The target is a GIY-YIG nuclease family protein from Jeotgalibacillus.

Target sequence: MERETDHYFYVLYCRDGSYYGGYTIDLDRRLEQHNAGTASKYTRTRRPVEMIHHEVFSTKREAMQAEYAFKKQTRRQKDRYLEERRECHASNSAKLSST

Starting nanobody, numbered sequentially along the chain: QVQLQESGGGLVQAGGSLRLSCAASGSTFSGRPMGWYRQAPGKEREFVAAIYEVRSPKYADSVKGRFTISRDNAKNTVYLQMNSLKPEDTAVYYCAVLGFDGLEPYYWGQGTQVTVSS

This is the structural model for those sequences.
């Protein structure tokens, strides 16, 4: 029997500094599509883009729920969300300023 | 499988300059962070510099102002310009493909030796 595939929520950082949240089963292929201009009208005009975050889920529903939750956040909330993920091993300190 | 080939290493006097190149083949690197690391004899491999598609490059404190990382996506090549070299910069320099978040190397090159004489 075929193994279940991984499902990803991901975040791109665009040339204009904006974020794009998305869903895919293949991170490399999707990033390539975005930078080729064949994935989304939003990112096509804001290339190049880079993937700055992803989360893995066992179901499509869970991944899409994460995507929707991210998309509803304000920019300040998105910045905090992403920074907390970068600092997950830095305990409670707010000293980290870059990756 | 991706292949990374470093070049441009060698022997140089302190205060001199070298430019390292890292050519990538076997897959596309568009959108992937790339980095340089180095390893001196008897020491652990250490971060030197990273380059992204959009975010500003990052550098280890010990090389800031002296080293510059750049990339040419059309050639799938990453460069490290090293100026004002010091004997403590002596190491094997490795090119690496980083994970999407830019925190950990996934693929390494073979390395190129840089030796800085006093």
């Amino acid at each position: 029997m075929e193994r279940e595939t991984d499902h990803y929520f991901y975040v791109l950082y665009c040339r204009d500094g904006s974020y794009y949240g998305g869903y895919t089963i293949d991170l490399d292929r999707r990033l390539e599509q975005h930078n080729a201009g064949t994935a989304s009208k939003y990112t096509r005009t804001r290339r190049p883009v880079e993937m700055i975050h992803h989360e893995v889920f066992s179901t499509k529903r869970e991944a899409m729920q994460a995507e929707y939750a991210f998309k509803k956040q304000t920019r300040r909330q998105k910045d905090r969300y992403l920074e907390e993920r970068r600092e997950c091993h830095a305990s409670n300190s707010a000293k980290l300023s870059s990756t | 499988q991706v292949q990374l080939q470093e070049s441009g290493g060698g022997l140089v006097q302190a205060g001199g300059s070298l430019r390292l190149s890292c050519a990538a083949s076997g897959s596309t690197f568009s959108g992937r962070p790339m980095g340089w690391y180095r390893q001196a004899p008897g020491k652990e491999r250490e971060f030197v510099a990273a380059i992204y598609e959009v975010r500003s490059p990052k550098y280890a404190d010990s090389v800031k102002g002296r080293f510059t990382i750049s990339r040419d996506n059309a050639k799938n090549t990453v460069y490290l310009q090293m100026n004002s070299l010091k004997p403590e910069d002596t190491a094997v320099y490795y090119c690496a493909v980083l994970g999407f978040d830019g925190l950990e190397p996934y693929y390494w090159g073979q390395g190129t030796q840089v030796t800085v004489s006093s």

Every structure and outcome here is predicted, and none rests on a binding measurement.

The edit L103Q, in the binder's CDR3, leaves the ranking about level. The leucine has no steady contact, and the glutamine only grazes target R86, H89 and A90, so neither appears to contribute much. The starting design remains the parent.

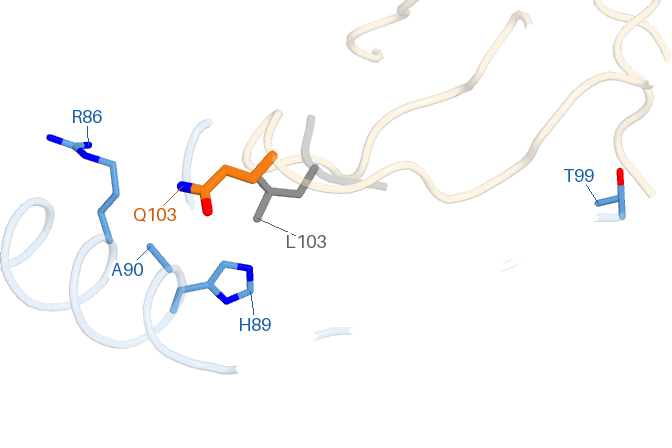
L103Q beside target R86, H89 and A90, with the old side chain gray, the new one orange and target residues blue. These views use one predicted model apiece and draw its polar contacts as dashes; the discussion ignores those that don't recur across predictions.

G31A with Y52I is strongly disfavored by the calculation. In the parent, G31 in CDR1 brushes target L31, and Y52 in CDR2 brushes target E50. The new design has no reliable pose, and such faint contacts do not explain the loss.

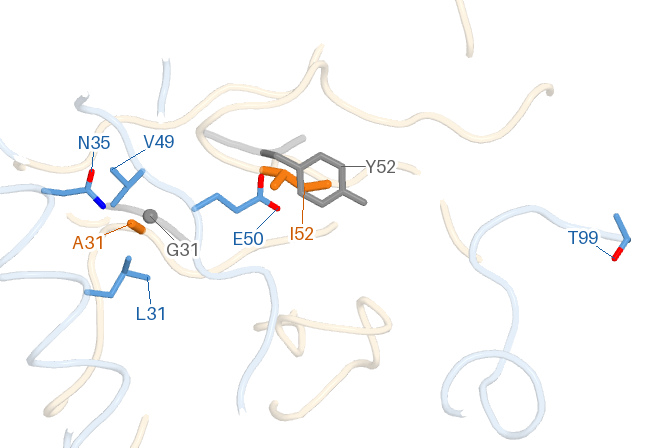
G31A and Y52I with target L31, N35, V49 and E50.

With G31N and Y52W, the design ranks much like the parent. The asparagine packs against target L31 and the tryptophan against target E50. Both positions can evidently take more bulk, but the closer contact brings no net gain, and neither edit is kept.

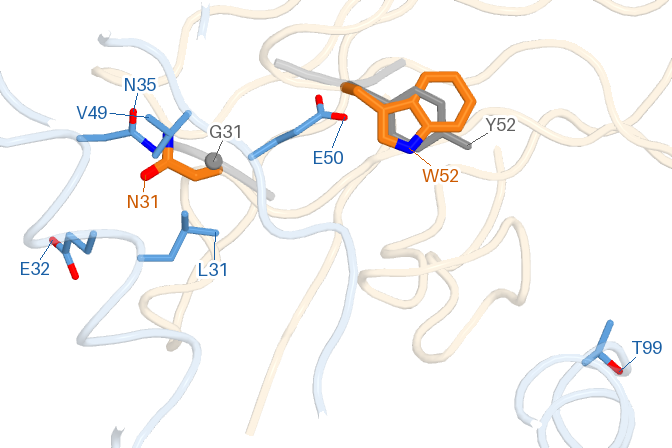
G31N and Y52W with target L31, E32, N35 and E50.

T28R and R32I, both in CDR1, together rank worse. Binder T28 has no steady contact, whereas R32 forms a salt bridge with target D28 that isoleucine cannot make. That loss is a plausible cause, though the edits are not separated and the new pose is uncertain.

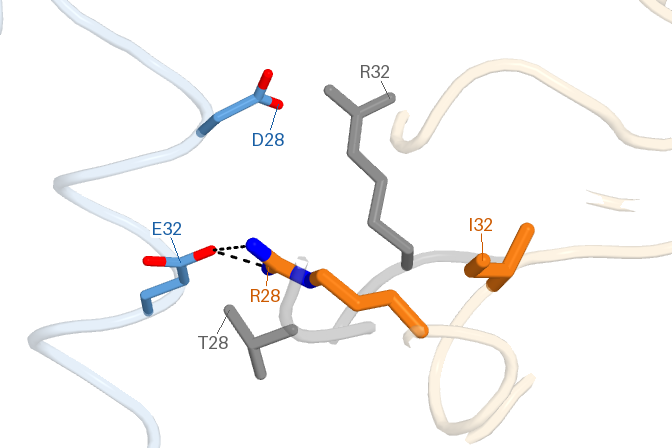
R32I and T28R with target D28 and E32.

Combining R32Q with F100Y is expected to hurt. Glutamine removes the charge facing target D28. Tyrosine adds a hydroxyl to the CDR3 ring that rests on target L27, D28, L31 and M51, a mostly nonpolar patch. Either could be responsible, and no dependable pose emerges.

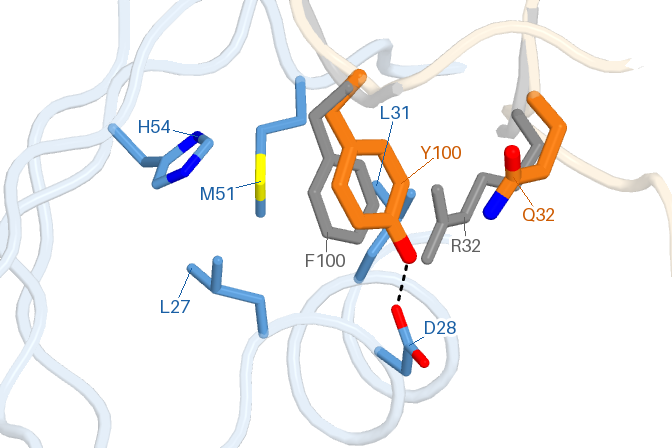
F100Y and R32Q with target L27, D28, L31 and M51.

The CDR2 pair R55E and K58Q is disfavored. The parent's R55 lies against target Y13, E50 and I52 and forms a salt bridge with E50, while K58 has no steady contact. The design cannot be placed confidently, but turning that attraction into repulsion is the likelier problem.

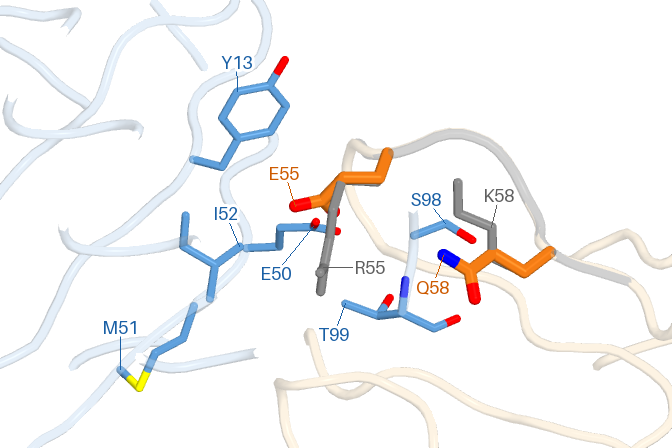
R55E and K58Q, laid onto the parent's pose, with target Y13, E50 and I52.

R32Y alone ranks worse. Tyrosine is large and can hydrogen bond, but it cannot form the salt bridge to target D28, and the pose becomes uncertain. Isoleucine, glutamine and tyrosine all lack arginine's charge, suggesting that this parent benefits from it.

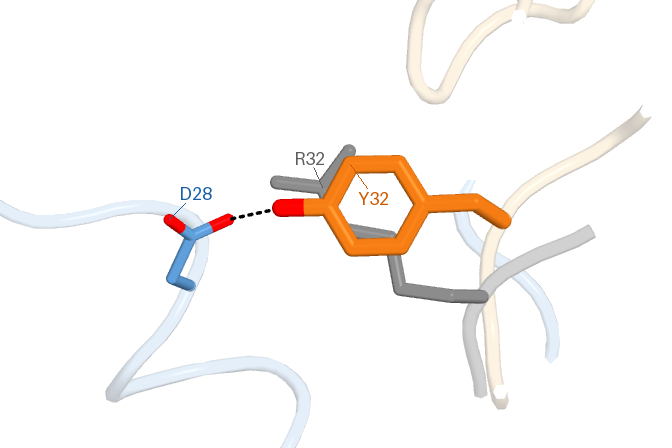
R32Y with target D28.

With F100I, the modelled interface improves. Isoleucine covers the same target residues as phenylalanine: L27, D28, L31 and M51. The pose shifts, however, so binder D101 gains packing on target I52 and H53 and a hydrogen bond to the H53 backbone. The smaller side chain may let CDR3 settle against this strand, outweighing the accompanying loss of binder R32's salt bridge. This design becomes the parent.

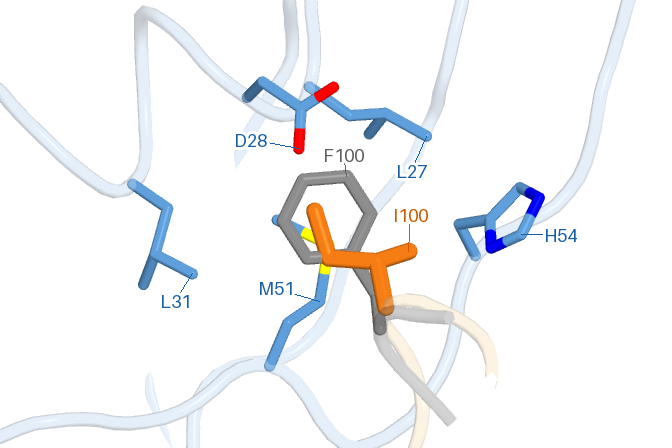
F100I with target L27, D28, L31 and M51.

I100S with D101F ranks far worse. Serine offers little to the nonpolar patch that isoleucine covers. Phenylalanine cannot reproduce the aspartate's side-chain hydrogen bonding around target H53 and H54. With both changed and no credible pose, the blame cannot be divided.

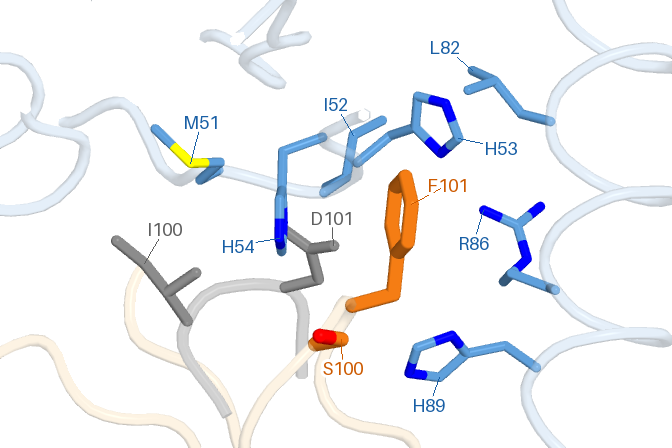
D101F and I100S, laid onto the parent's pose, with target M51, I52, H53 and H54.

V54F in CDR2 makes the modelled interface deteriorate sharply. Like valine, phenylalanine packs on target Y13, P48, V49 and E50 and keeps a backbone hydrogen bond to E50; it also reaches C14 and R15. But the pose shifts, and despite new contacts from binder S30 and E53, binder R55 loses its packing on target Y13 and I52, and binder D101 its packing on I52. The ring probably displaces more useful contacts than it adds.

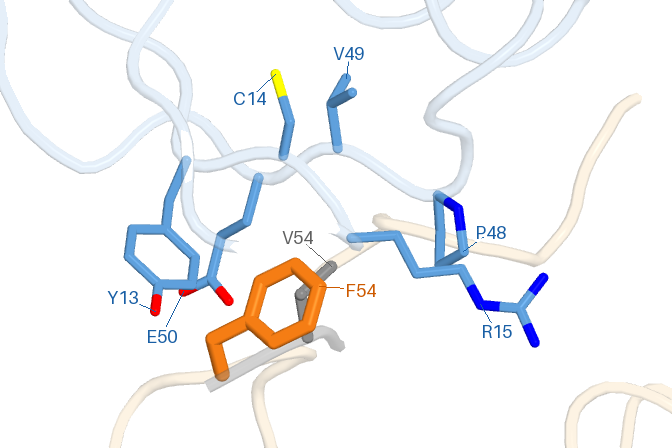
V54F with target Y13, C14, R15, P48, V49 and E50.

Y52N with Y106G is expected to hurt badly, and leaves no reliable pose. Binder Y52 only skims target E50, and Y106 in CDR3 has no steady contact, so the contacts offer no explanation. Removing these rings might unsettle the binder's own loops.

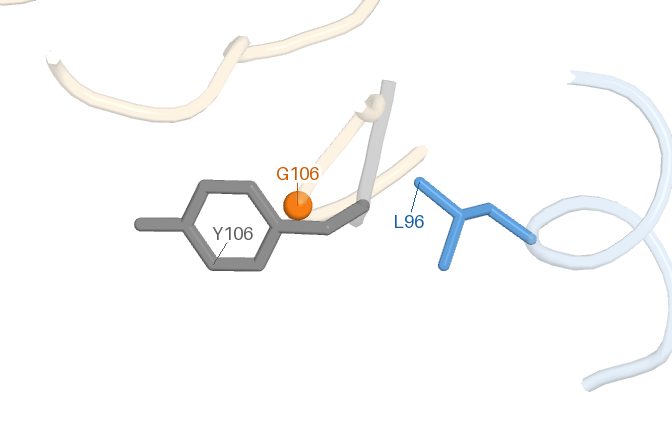
Y106G, laid onto the parent's pose, with target L96.

I100L is heavily disfavored by the calculation. Leucine matches isoleucine in size and nonpolar character, yet the pose becomes uncertain. Isoleucine branches closer to the backbone, so the fit against target L27, D28, L31 and M51 seems to depend on exact shape.

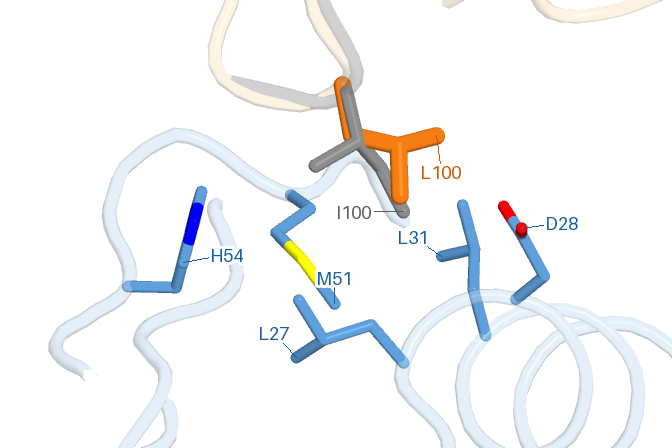
I100L with target L27, D28, L31 and M51.

D101S with Y106D makes little difference to the ranking. Serine keeps the hydrogen bonds to the backbone of target H53 and H54 and to the H54 side chain, though it no longer packs on H54. Binder position 106 still has no steady contact, and the salt bridge from binder R32 to target D28 returns. Hydrogen bonding seems to matter more than charge at 101. The parent is unchanged.

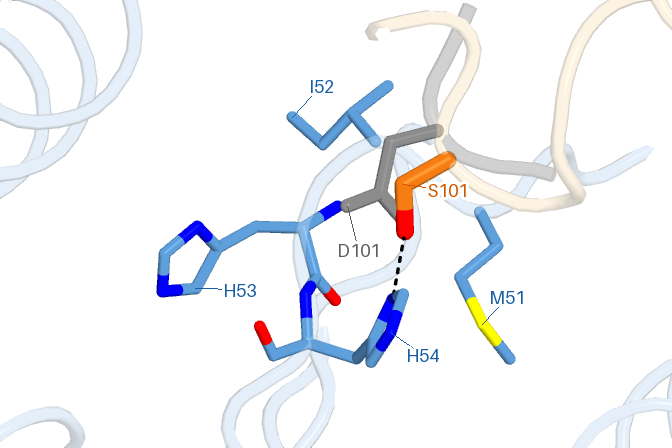
D101S with target M51, I52, H53 and H54.

The design carrying V54I and P105A ranks much worse. Isoleucine keeps valine's contacts, while alanine in CDR3 grazes only target L96, where proline also grazed S93. Binder D101 gains packing on target M51 but loses its hydrogen bond to the H53 backbone and its packing on H54. Extra bulk at 54 or the loss of proline's rigidity could be the cause.

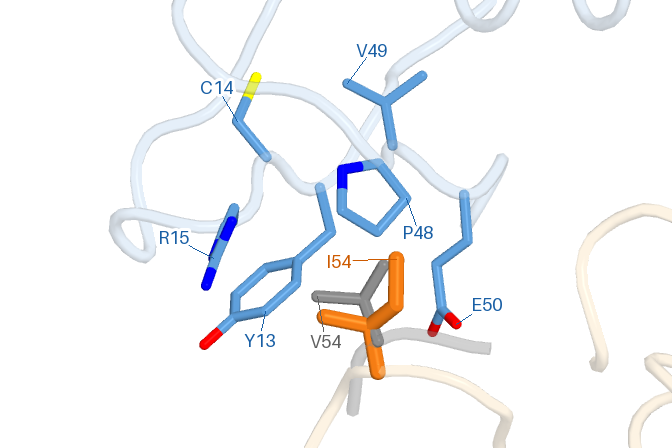
V54I with target Y13, P48, V49 and E50.

G31S with Y52R is favored by the calculation. The parent's G31 now has no steady contact, whereas serine packs on target L31 and hydrogen bonds to target N35. Arginine, like tyrosine, only brushes target E50. The pose shifts: binder F29 packs on target D28, binder R32 regains its salt bridge and binder V54 reaches target C14, while binder L103 leaves target R86 and H89. Serine has the more visible role, but neither edit is tested alone. Both pass into the new parent.

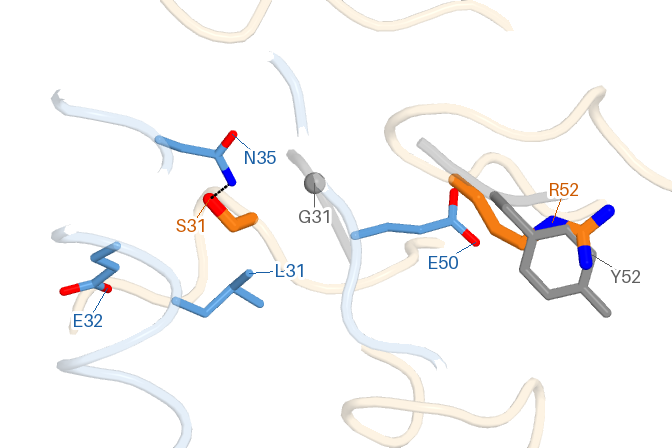
G31S and Y52R with target L31, E32, N35 and E50.

Under D101L, the modelled interface deteriorates greatly. Leucine keeps the packing on target M51, I52 and H53 and extends it to H54 and H89, but the hydrogen bonds to H53 and H54 vanish. Binder F29 also loses target D28. Taken with the serine and phenylalanine designs, this suggests that nonpolar packing cannot replace hydrogen bonding here.

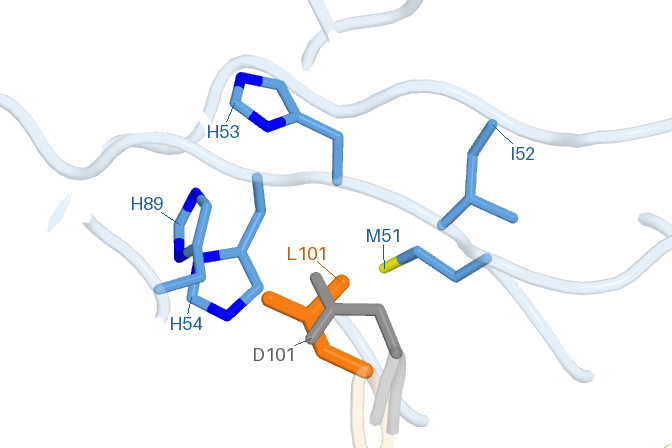
D101L with target M51, I52, H53, H54 and H89.

E53S with G102S is expected to help. The parent's E53 in CDR2 only skims target P48, V49 and E50, whereas S53 makes a backbone hydrogen bond to E50, as E53 did in the starting pose. Removing a negative charge near that glutamate may ease the approach. Position 102 in CDR3 has no steady contact before or after, though an indirect effect is possible. Both edits are kept.

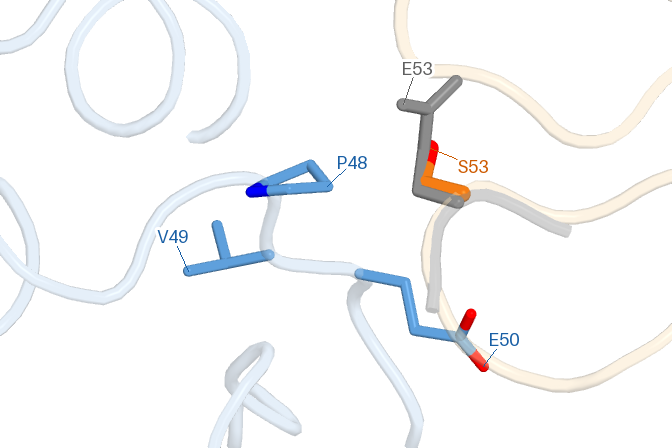
E53S with target P48, V49 and E50.

The best design overall carries G31S, Y52R, E53S, F100I and G102S. It ranks far better than the start, and its interface is predicted with confidence.

Final sequence: QVQLQESGGGLVQAGGSLRLSCAASGSTFSSRPMGWYRQAPGKEREFVAAIRSVRSPKYADSVKGRFTISRDNAKNTVYLQMNSLKPEDTAVYYCAVLGIDSLEPYYWGQGTQVTVSS

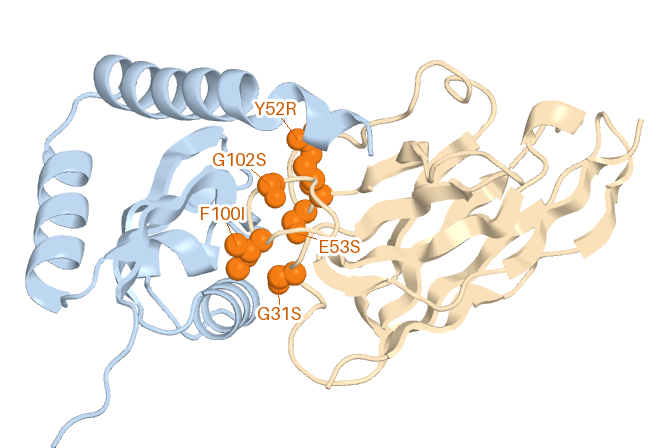
The final complex, with the target pale blue, the binder pale orange and side chains that differ from the start as orange spheres.

The predictions favor a binder that engages this target with all three loops. In CDR1, serines at 30 and 31 hydrogen bond to target E32, with S31 also reaching target N35, and arginine at 32 pairs with target D28. In CDR2, the backbone of positions 53 to 55 hydrogen bonds to target E50, with compact valine at 54 against target Y13 and P48, and arginine at 55 supplying a salt bridge to E50. In CDR3, the calculation prefers isoleucine at 100 for target L27, L31 and M51, and a small hydrogen-bonding residue at 101, aspartate or possibly serine, for target H53 and H54.

The edits predicted to hurt on their own are leucine at binder 100 or 101, phenylalanine at 54 and tyrosine at 32. Paired edits also caution, less firmly, against an acid at 55 and shorter side chains at 52. Added bulk is best avoided wherever it costs the modelled hydrogen bonds and packing along the target strand from V49 to H54.